The binder covers a long groove between two strands of its target, a fimbrial-type adhesion domain-containing protein from Winslowiella, along with the loops and sheet surface beside it. The groove has a hydrophobic floor and largely polar rims. The structures and outcomes described here are computational, and none comes from an assay.

Target sequence: MVMLYAAGVQAEIIMDGGEINFTGRVVSQPCVVAPDSADIDVDMGRISKQDLLQNGKSQTKNFSIRLTNCNTSTVQSVRVTFSGNEDSKLPGRLDITGDADGAAIRLLNQDGSAIIINNPAQGIPLNDGENTLNFGAYLEAQPATELVTGNYAASANFILSYQ

Starting binder, 66 residues: QNFFDFLAEEIKKSGGKEDYEKYPYEITFYAPDPNKYSAEELIKKVKERNEEYKKKIKEVLKKAKQ

Predicted starting complex, target first:
Amino acid sequence: MVMLYAAGVQAEIIMDGGEINFTGRVVSQPCVVAPDSADIDVDMGRISKQDLLQNGKSQTKNFSIRLTNCNTSTVQSVRVTFSGNEDSKLPGRLDITGDADGAAIRLLNQDGSAIIINNPAQGIPLNDGENTLNFGAYLEAQPATELVTGNYAASANFILSYQ
Amino acid sequence: QNFFDFLAEEIKKSGGKEDYEKYPYEITFYAPDPNKYSAEELIKKVKERNEEYKKKIKEVLKKAKQ
Repeated sequence: MVMLYAAGVQAEIIMDGGEINFTGRVVSQPCVVAPDSADIDVDMGRISKQDLLQNGKSQTKNFSIRLTNCNTSTVQSVRVTFSGNEDSKLPGRLDITGDADGAAIRLLNQDGSAIIINNPAQGIPLNDGENTLNFGAYLEAQPATELVTGNYAASANFILSYQ
Repeated sequence: QNFFDFLAEEIKKSGGKEDYEKYPYEITFYAPDPNKYSAEELIKKVKERNEEYKKKIKEVLKKAKQ
């Protein structure tokens, strides 16, 4: 059963369409996602049941998305949207698959504030050239739910919006 | 309003200039059990399950270019 995602966008910025320029694949892009950031694997490490029971969450694992060849002449910031299956008991968290149960993945902006999946994260100011977008992730115990340890994985997609 | 409508609106606002050959980008979080699976096997299984979702995103991207 696929959880229904209601990606509510309350604010709308109306842009008359930009010109699509196909002279060179990246010549008209605000940034280019670095090849090693196009498919990211994050090793969450072995997570202690004791940590989850005592603290409600695991230690945070940091990860980054690298952008190259950024041109800030027309845009000044970027928002990342992490899209995936939302946890049934913890709103805004990413559902996990595997032998583990009773927990979900919380994504974090660089300042430690919560990311709500299927919604844009905080905007990040861009500089010309290279930019590194820093995020965090931890496993979070569901409230009033039996925690089952074991392997797990979760997959999401990410999308960049420039402002 | 569903996520795909939101995505289509965001792409139109940015002018539809994203490199569609590598879109959508993917991220996988994992914690393998060292007694059961290698990390590669677990990652592969989760990515295979995500393929239908990626196809839907690619359809939205294709429509946004029109």

The binder lays a strand, Tyr25 to Ala31, in the groove. Its backbone hydrogen bonds to target Ala38 through Met44 on one side and Tyr152 through Phe158 on the other, while its Ile27 and Phe29 reach the floor. Two binder helices rest on the neighboring surface. Each trial makes several swaps in the best design so far.

Trial 1 combines Lys13Arg, Thr28Trp and Lys65Val, and predicted binding is sharply reduced. No reliable complex is modelled. Neither lysine had a steady target contact, whereas Thr28 paired its backbone with target Ile40 and Val42. A bulky indole may fit poorly in mid-strand, although that swap is not tested alone.

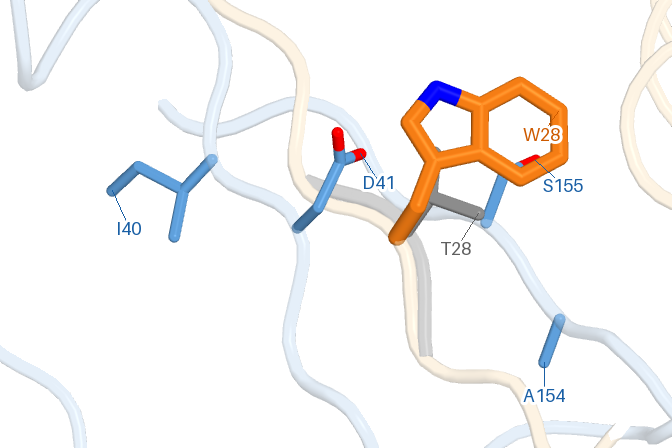
Thr28Trp beside target Ile40, Asp41, Ala154 and Ser155, with the old side chain gray, the new one orange and target residues blue. Here and below, any dashes link polar atoms that lie close in one sampled model; only those that persist from model to model count as bonds in the text.

Trial 2, with Pro34Gly and Asn50Ala, is favored by the calculation. In the second helix, Asn50 packed on target Ser155 and hydrogen bonded to Asn157; alanine only grazes Ser155. Gly34, like the proline, hardly reaches target Arg46, but binder Asp33 gains a hydrogen bond to target Asn151, despite nearing the like-charged target Asp99. A more flexible loop may allow this. Both swaps are carried forward.

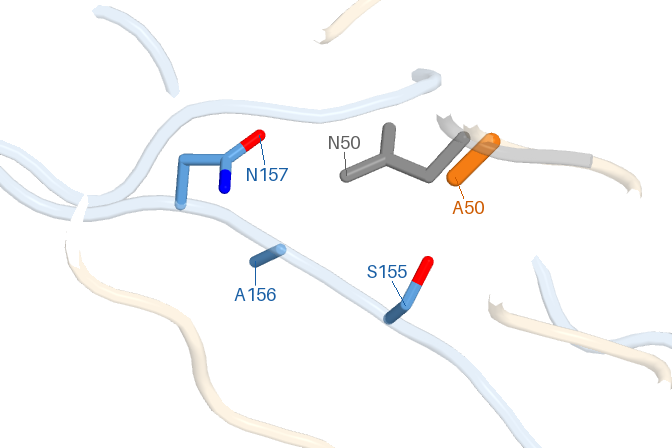
Asn50Ala near target Ser155, Ala156 and Asn157.

Trial 3 introduces Glu10Arg, Asp33Lys and Tyr53Arg, with a large negative predicted effect. In the first helix, position 10 trades a hydrogen bond to target Ser161 for packing on Pro120. Lys33 loses the aspartate's bonds to target Arg46 and Asn151. Arg53 bonds to target Asn157 in place of Ser83 and Asn118. The binder shifts, and these combined losses may be why it fares poorly.

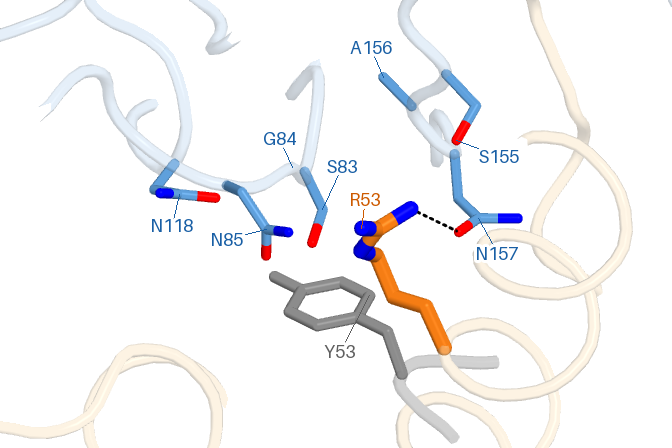
Tyr53Arg among target Ser83, Gly84, Asn118 and Asn157.

Trial 4 makes Tyr23Phe, Tyr25Phe and Tyr53Leu, which together are predicted to impair binding severely. Phe25 keeps the tyrosine's packing on target Val33, Ala38 and Phe158. Loop residue 23, however, loses target Ile159 and its bond to the Leu160 backbone, and Leu53 no longer reaches target Ser83, Gly84 or Asn118. The pose moves, possibly because the hydroxyls at 23 and 53 helped to hold it.

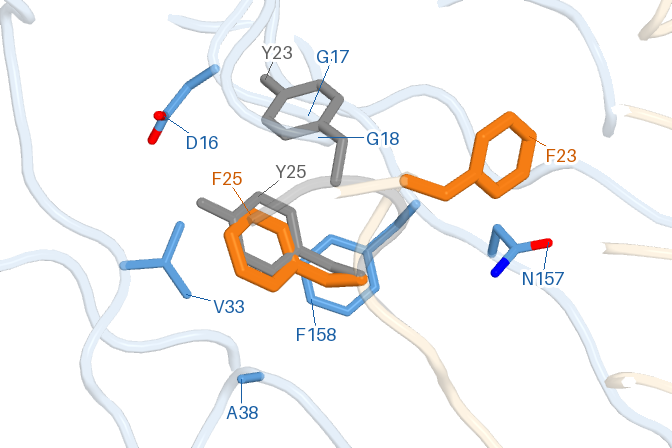
Tyr25Phe and Tyr23Phe, with target Val33, Ala38, Asn157 and Phe158.

In trial 5, Ala31Thr, Lys36Arg and Ile43Thr are strongly disfavored. The model cannot place this binder with confidence. Previously, Ala31 packed and paired with target Tyr152, Lys36 formed a salt bridge with target Asp99, and Ile43 rested on target Asp41. A branched threonine might crowd the end of the strand, but the cause is unresolved.

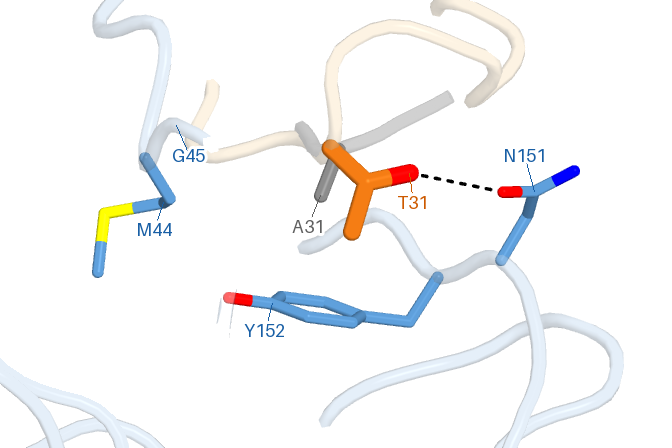
Ala31Thr near target Met44, Gly45, Asn151 and Tyr152.

Trial 6 tests Phe3Tyr, Phe6Leu and Tyr23Phe, and predicted binding is greatly reduced. Tyr3 keeps its packing on target Thr81, Ser83 and Asn118 and adds Ile159. The smaller Leu6 retains target Thr81 but loses Pro120 and Ile159, while Phe23 again lacks the bond to target Leu160. Thinner coverage around target Ile159 is a plausible cost.

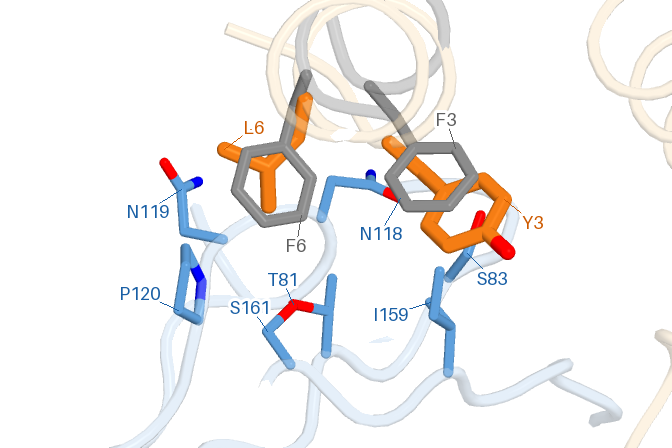
Phe3Tyr and Phe6Leu facing target Thr81, Ser83, Asn118, Pro120 and Ile159.

For trial 7, comprising Phe6Arg, Ser14Asn and Tyr53Asn, the predicted effect is strongly negative. No dependable pose emerges. Ser14 had no steady contact, but Phe6 covered target Thr81, Pro120 and Ile159, and Tyr53 lay on target Ser83 and Gly84. Replacing an aromatic ring in both helices at once may remove too much packing.

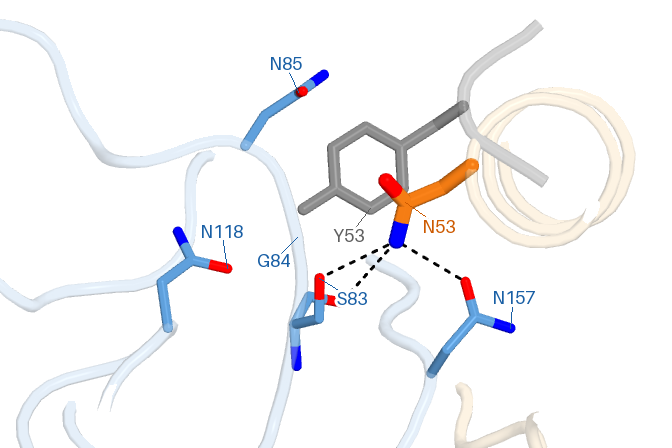
Tyr53Asn near target Ser83, Gly84, Asn118 and Asn157.

Trial 8 brings together Glu10Arg, Asp19Ile and Glu26Ser, and predicted binding is greatly improved. Ser26 preserves the strand's pairing with target Ala38 and Ile40 while removing a negative charge beside target Asp39, which probably relieves repulsion. Loop residue 19 leaves target Gln29 and pairs its backbone with Tyr162. Arg10 packs on target Pro120, although close to the positive Arg79. Binder Glu18 now forms a salt bridge with that arginine and bonds to target Ser161, while binder Tyr23 loses its contacts. Arg10 also appeared in trial 3, so it does not ensure a gain. All three swaps are kept.

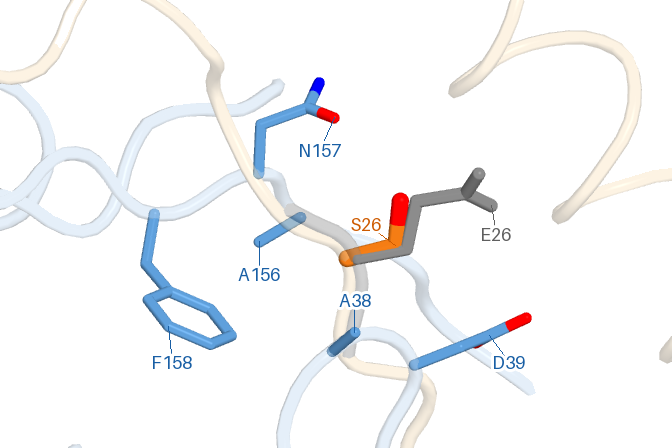
Glu26Ser beside target Ala38, Asp39 and Asn157.

Trial 9, with Ser38Gln and Ile57Phe, is heavily disfavored by the calculation. The longer Gln38 loses the loop serine's hydrogen bond to target Asn151. In the second helix, Phe57 keeps target Ile159 but loses Asn157. The salt bridge from binder Glu18 to target Arg79 also disappears. Both sites may suit their smaller original residues.

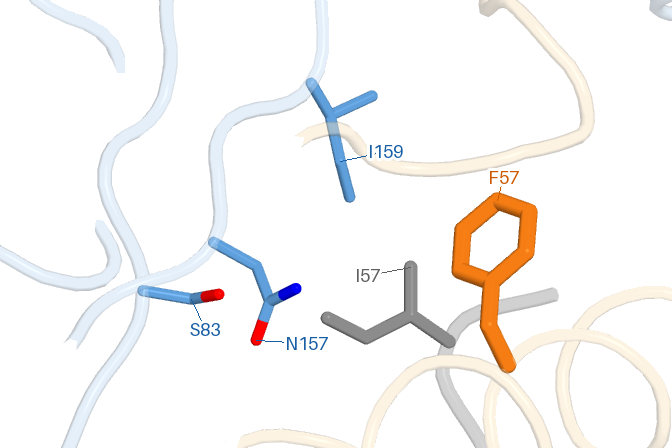
Ile57Phe near target Ser83, Asn157 and Ile159.

In trial 10, Pro24Ala, Ala39Pro and Tyr53Phe are predicted to impair binding substantially. Position 24 remains marginal to the interface, Pro39 loses a faint contact with target Asn151, and Phe53 adds target Asn157 to its packing on Ser83. Binder Glu18 loses its bond to target Ser161. These modest changes do not explain so large a drop.

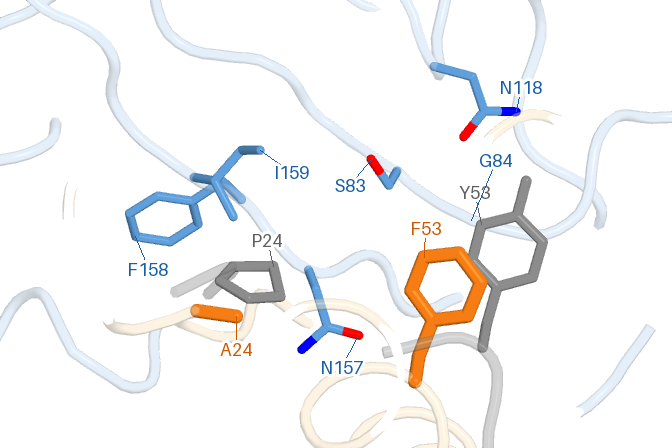
Tyr53Phe and Pro24Ala, with target Ser83, Asn157, Phe158 and Ile159.

Trial 11 applies Gln1Arg, Pro32Ile and Asn35Gly, and the predicted effect is positive. Arg1 has no steady target contact, and Ile32 and Gly35 only skim the surface. The gains are next to them: binder Asp33 packs on target Arg46, and binder Gly34 forms backbone hydrogen bonds with target Asn151. Removing a proline and adding a glycine may let the loop settle closer. This variant becomes the best design so far.

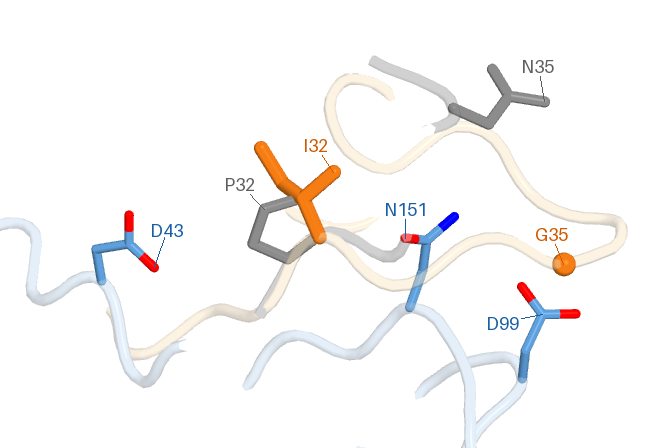
Pro32Ile and Asn35Gly near target Asp43, Asp99 and Asn151.

With Tyr20Phe, Ala31Ser and Asp33Pro in trial 12, predicted binding is reduced. Phe20 still packs on target Ser161, and Ser31 keeps target Tyr152 while adding a bond to the Gly45 backbone. Pro33 packs on target Gly150 and Asn151 but loses the aspartate's hydrogen bonds to Ile47 and Asn151. Binder Glu18 also loses its salt bridge. Together these losses may outweigh the new bonds.

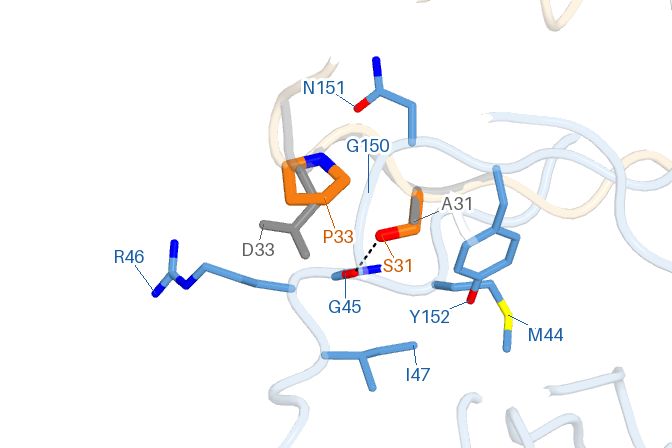
Ala31Ser and Asp33Pro among target Gly45, Arg46, Ile47, Asn151 and Tyr152.

Trial 13 combines Phe6Arg, Asp33Pro and Tyr37Glu and leaves predicted binding essentially unchanged. Arg6 exchanges packing on target Asn119 for a bond to the Asn118 backbone. Pro33 makes only glancing contacts, and Glu37 gives up the tyrosine's hold on target Gly98, Asp99 and Asn151. New contacts, including a salt bridge from binder Lys36 to target Asp41, may compensate. The swaps are not kept.

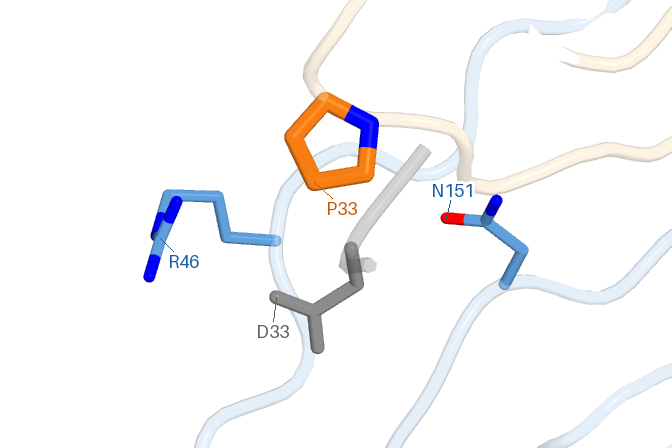
Asp33Pro near target Arg46 and Asn151, with the old binder laid onto the new pose.

Trial 14 makes Ile19Leu, Pro24Ile and Tyr30Leu, and the calculation strongly disfavors them. Leu19 still pairs with target Tyr162, and Ile24 gains packing on target Asn157 and Ile159. Leu30 preserves the strand's backbone bonds but loses the ring's packing on target Val42, Asp43 and Ala153. That loss may contribute, as may the broken salt bridge between binder Glu18 and target Arg79.

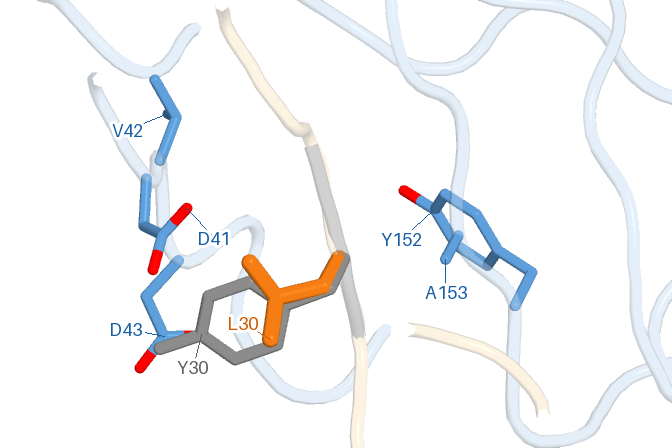
Tyr30Leu beside target Val42, Asp43 and Ala153.

In trial 15, Gly35Ile, Tyr37Lys and Val46Ser have a large negative predicted effect. Ile35 finds new packing on target Lys49, Leu52, Ala100, Leu139 and Thr149, but the binder shifts. Lys37 loses target Gly98, Asp99 and Asn151, and the small, polar Ser46 loses the second helix's seat on target Ala153 through Ser155. The new hydrophobic contact apparently does not make up for these losses.

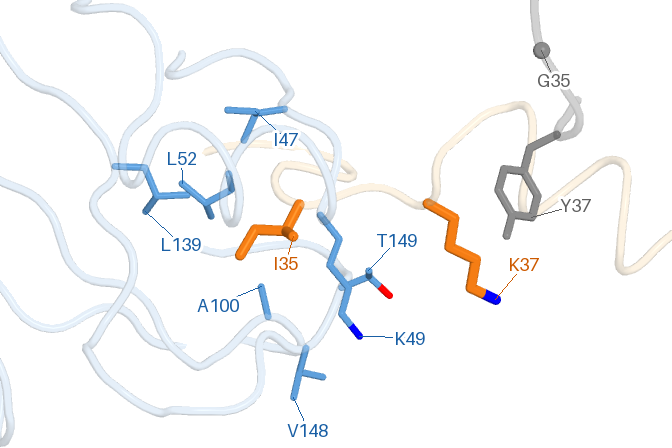
Gly35Ile and Tyr37Lys with target Lys49, Leu52, Ala100, Leu139 and Thr149, the old binder laid onto the new pose.

Trial 16, with Lys17His, Ile19Trp and Asp33Leu, is predicted to impair binding severely. The binder's placement becomes uncertain. Lys17 had only brushed target Tyr162 and Gln163, but Ile19 paired with that tyrosine and Asp33 bonded to the target Ile47 backbone, which a leucine side chain cannot do. Disturbing the loops at both ends of the strand may be responsible.

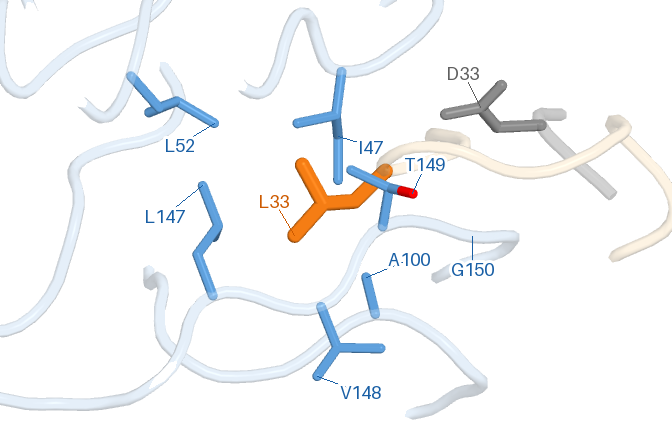
Asp33Leu near target Ile47, Leu52, Thr149 and Gly150, with the variant laid onto the earlier design's pose.

Trial 17 tests Asp33Glu, Ile57Trp and Leu61Phe, and predicted binding falls steeply. Glu33 reproduces the aspartate's contacts. In the second helix, Trp57 loses target Asn157 and Phe61 loses target Ile159, as does binder Leu7 in the first helix. Large rings probably fit this patch less well than the aliphatic residues, consistent with trial 9.

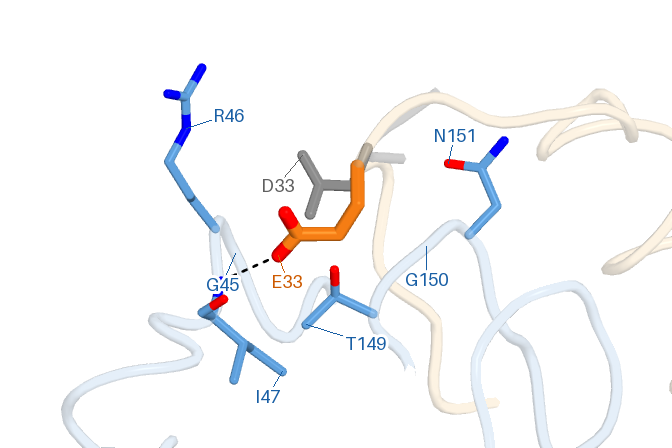
Asp33Glu beside target Arg46, Ile47, Gly150 and Asn151.

In trial 18, Arg10Glu, Lys22Val and Gly35Asn are strongly disfavored. Glu10 removes a like-charge approach to target Arg79 but also the packing on Pro120. Val22 loses faint contacts with target Glu19 and Gln29. Asn35 makes a backbone bond to target Asn151, while binder Gly34 loses its pairing there. Two of these swaps restore starting residues, which may undo part of the earlier gains.

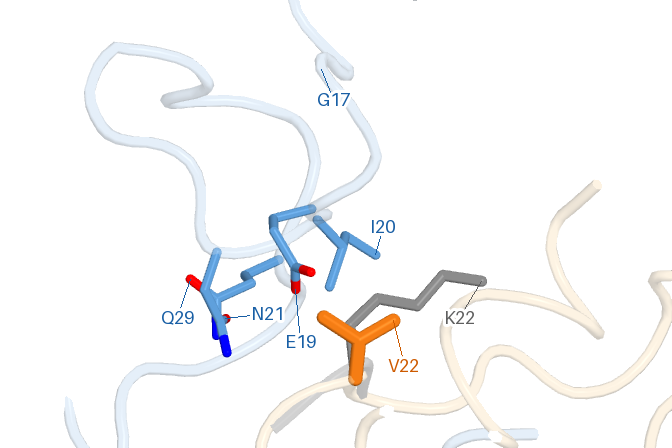
Lys22Val near target Glu19, Ile20, Asn21 and Gln29.

Trial 19 pairs Asp5Glu with Asp33Pro, and predicted binding is reduced. Position 5, in the first helix, has no steady target contact with either residue. Pro33 again loses packing on target Arg46 and the bonds to Ile47 and Asn151. This suggests that the aspartate's contacts are useful, although trial 13 indicates that their loss can be offset.

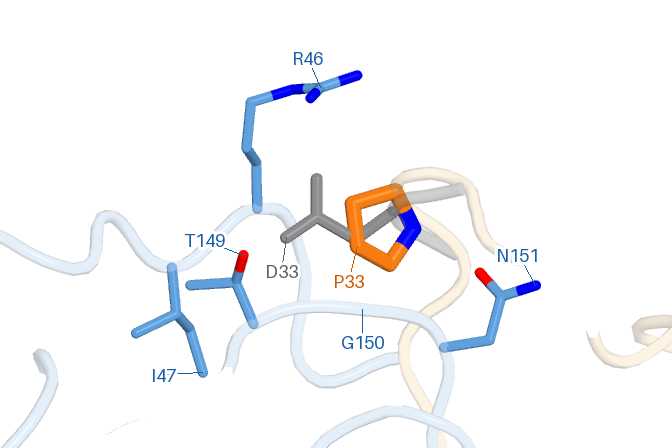
Asp33Pro near target Arg46, Ile47, Gly150 and Asn151.

The best design overall comes from trial 11 and carries Gln1Arg, Glu10Arg, Asp19Ile, Glu26Ser, Pro32Ile, Pro34Gly, Asn35Gly and Asn50Ala. Its interface is confidently modelled, and its predicted binding is greatly improved over the start.

Final binder: RNFFDFLAERIKKSGGKEIYEKYPYSITFYAIDGGKYSAEELIKKVKERAEEYKKKIKEVLKKAKQ

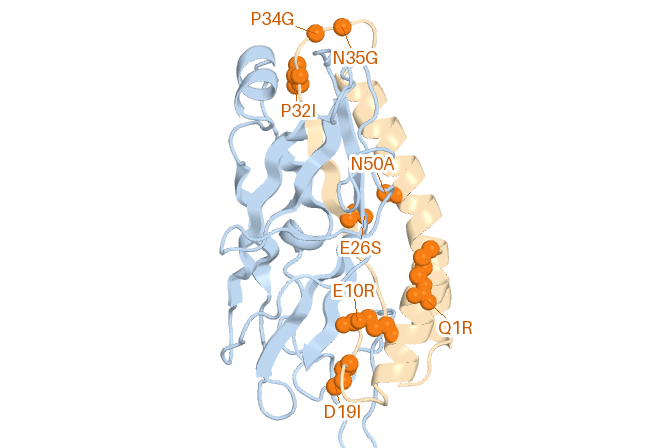
The final complex, with the target pale blue, the binder pale orange and side chains that differ from the start as orange spheres.

The predictions favor a binder whose strand, residues 25 to 31, pairs with both edges of the target's groove. Binder Ile27 and Phe29 supply hydrophobic side chains to a floor that includes target Val42, Phe63, Phe82, Leu94 and Ile105; neither was varied, so their importance is inferred from contacts. The favored strand also has aromatic residues at 25 and 30, compact ones at 28 and 31, and a neutral residue at 26 beside target Asp39.

Around the strand, the calculation favors acidic Glu18 facing target Arg79, backbone pairing with target Tyr162, and a glycine-containing loop in which Asp33 bonds to target Ile47 and Asn151. On the helices, it favors aliphatic residues at 46, 57 and 61 against the target strand from Ala153 to Ile159, and retains Tyr53. Added bulk at 28, 57 or 61, proline at 33, and removal of the rings at 30 or 53 never accompany a predicted gain and appear best avoided, though each was tried only alongside other swaps.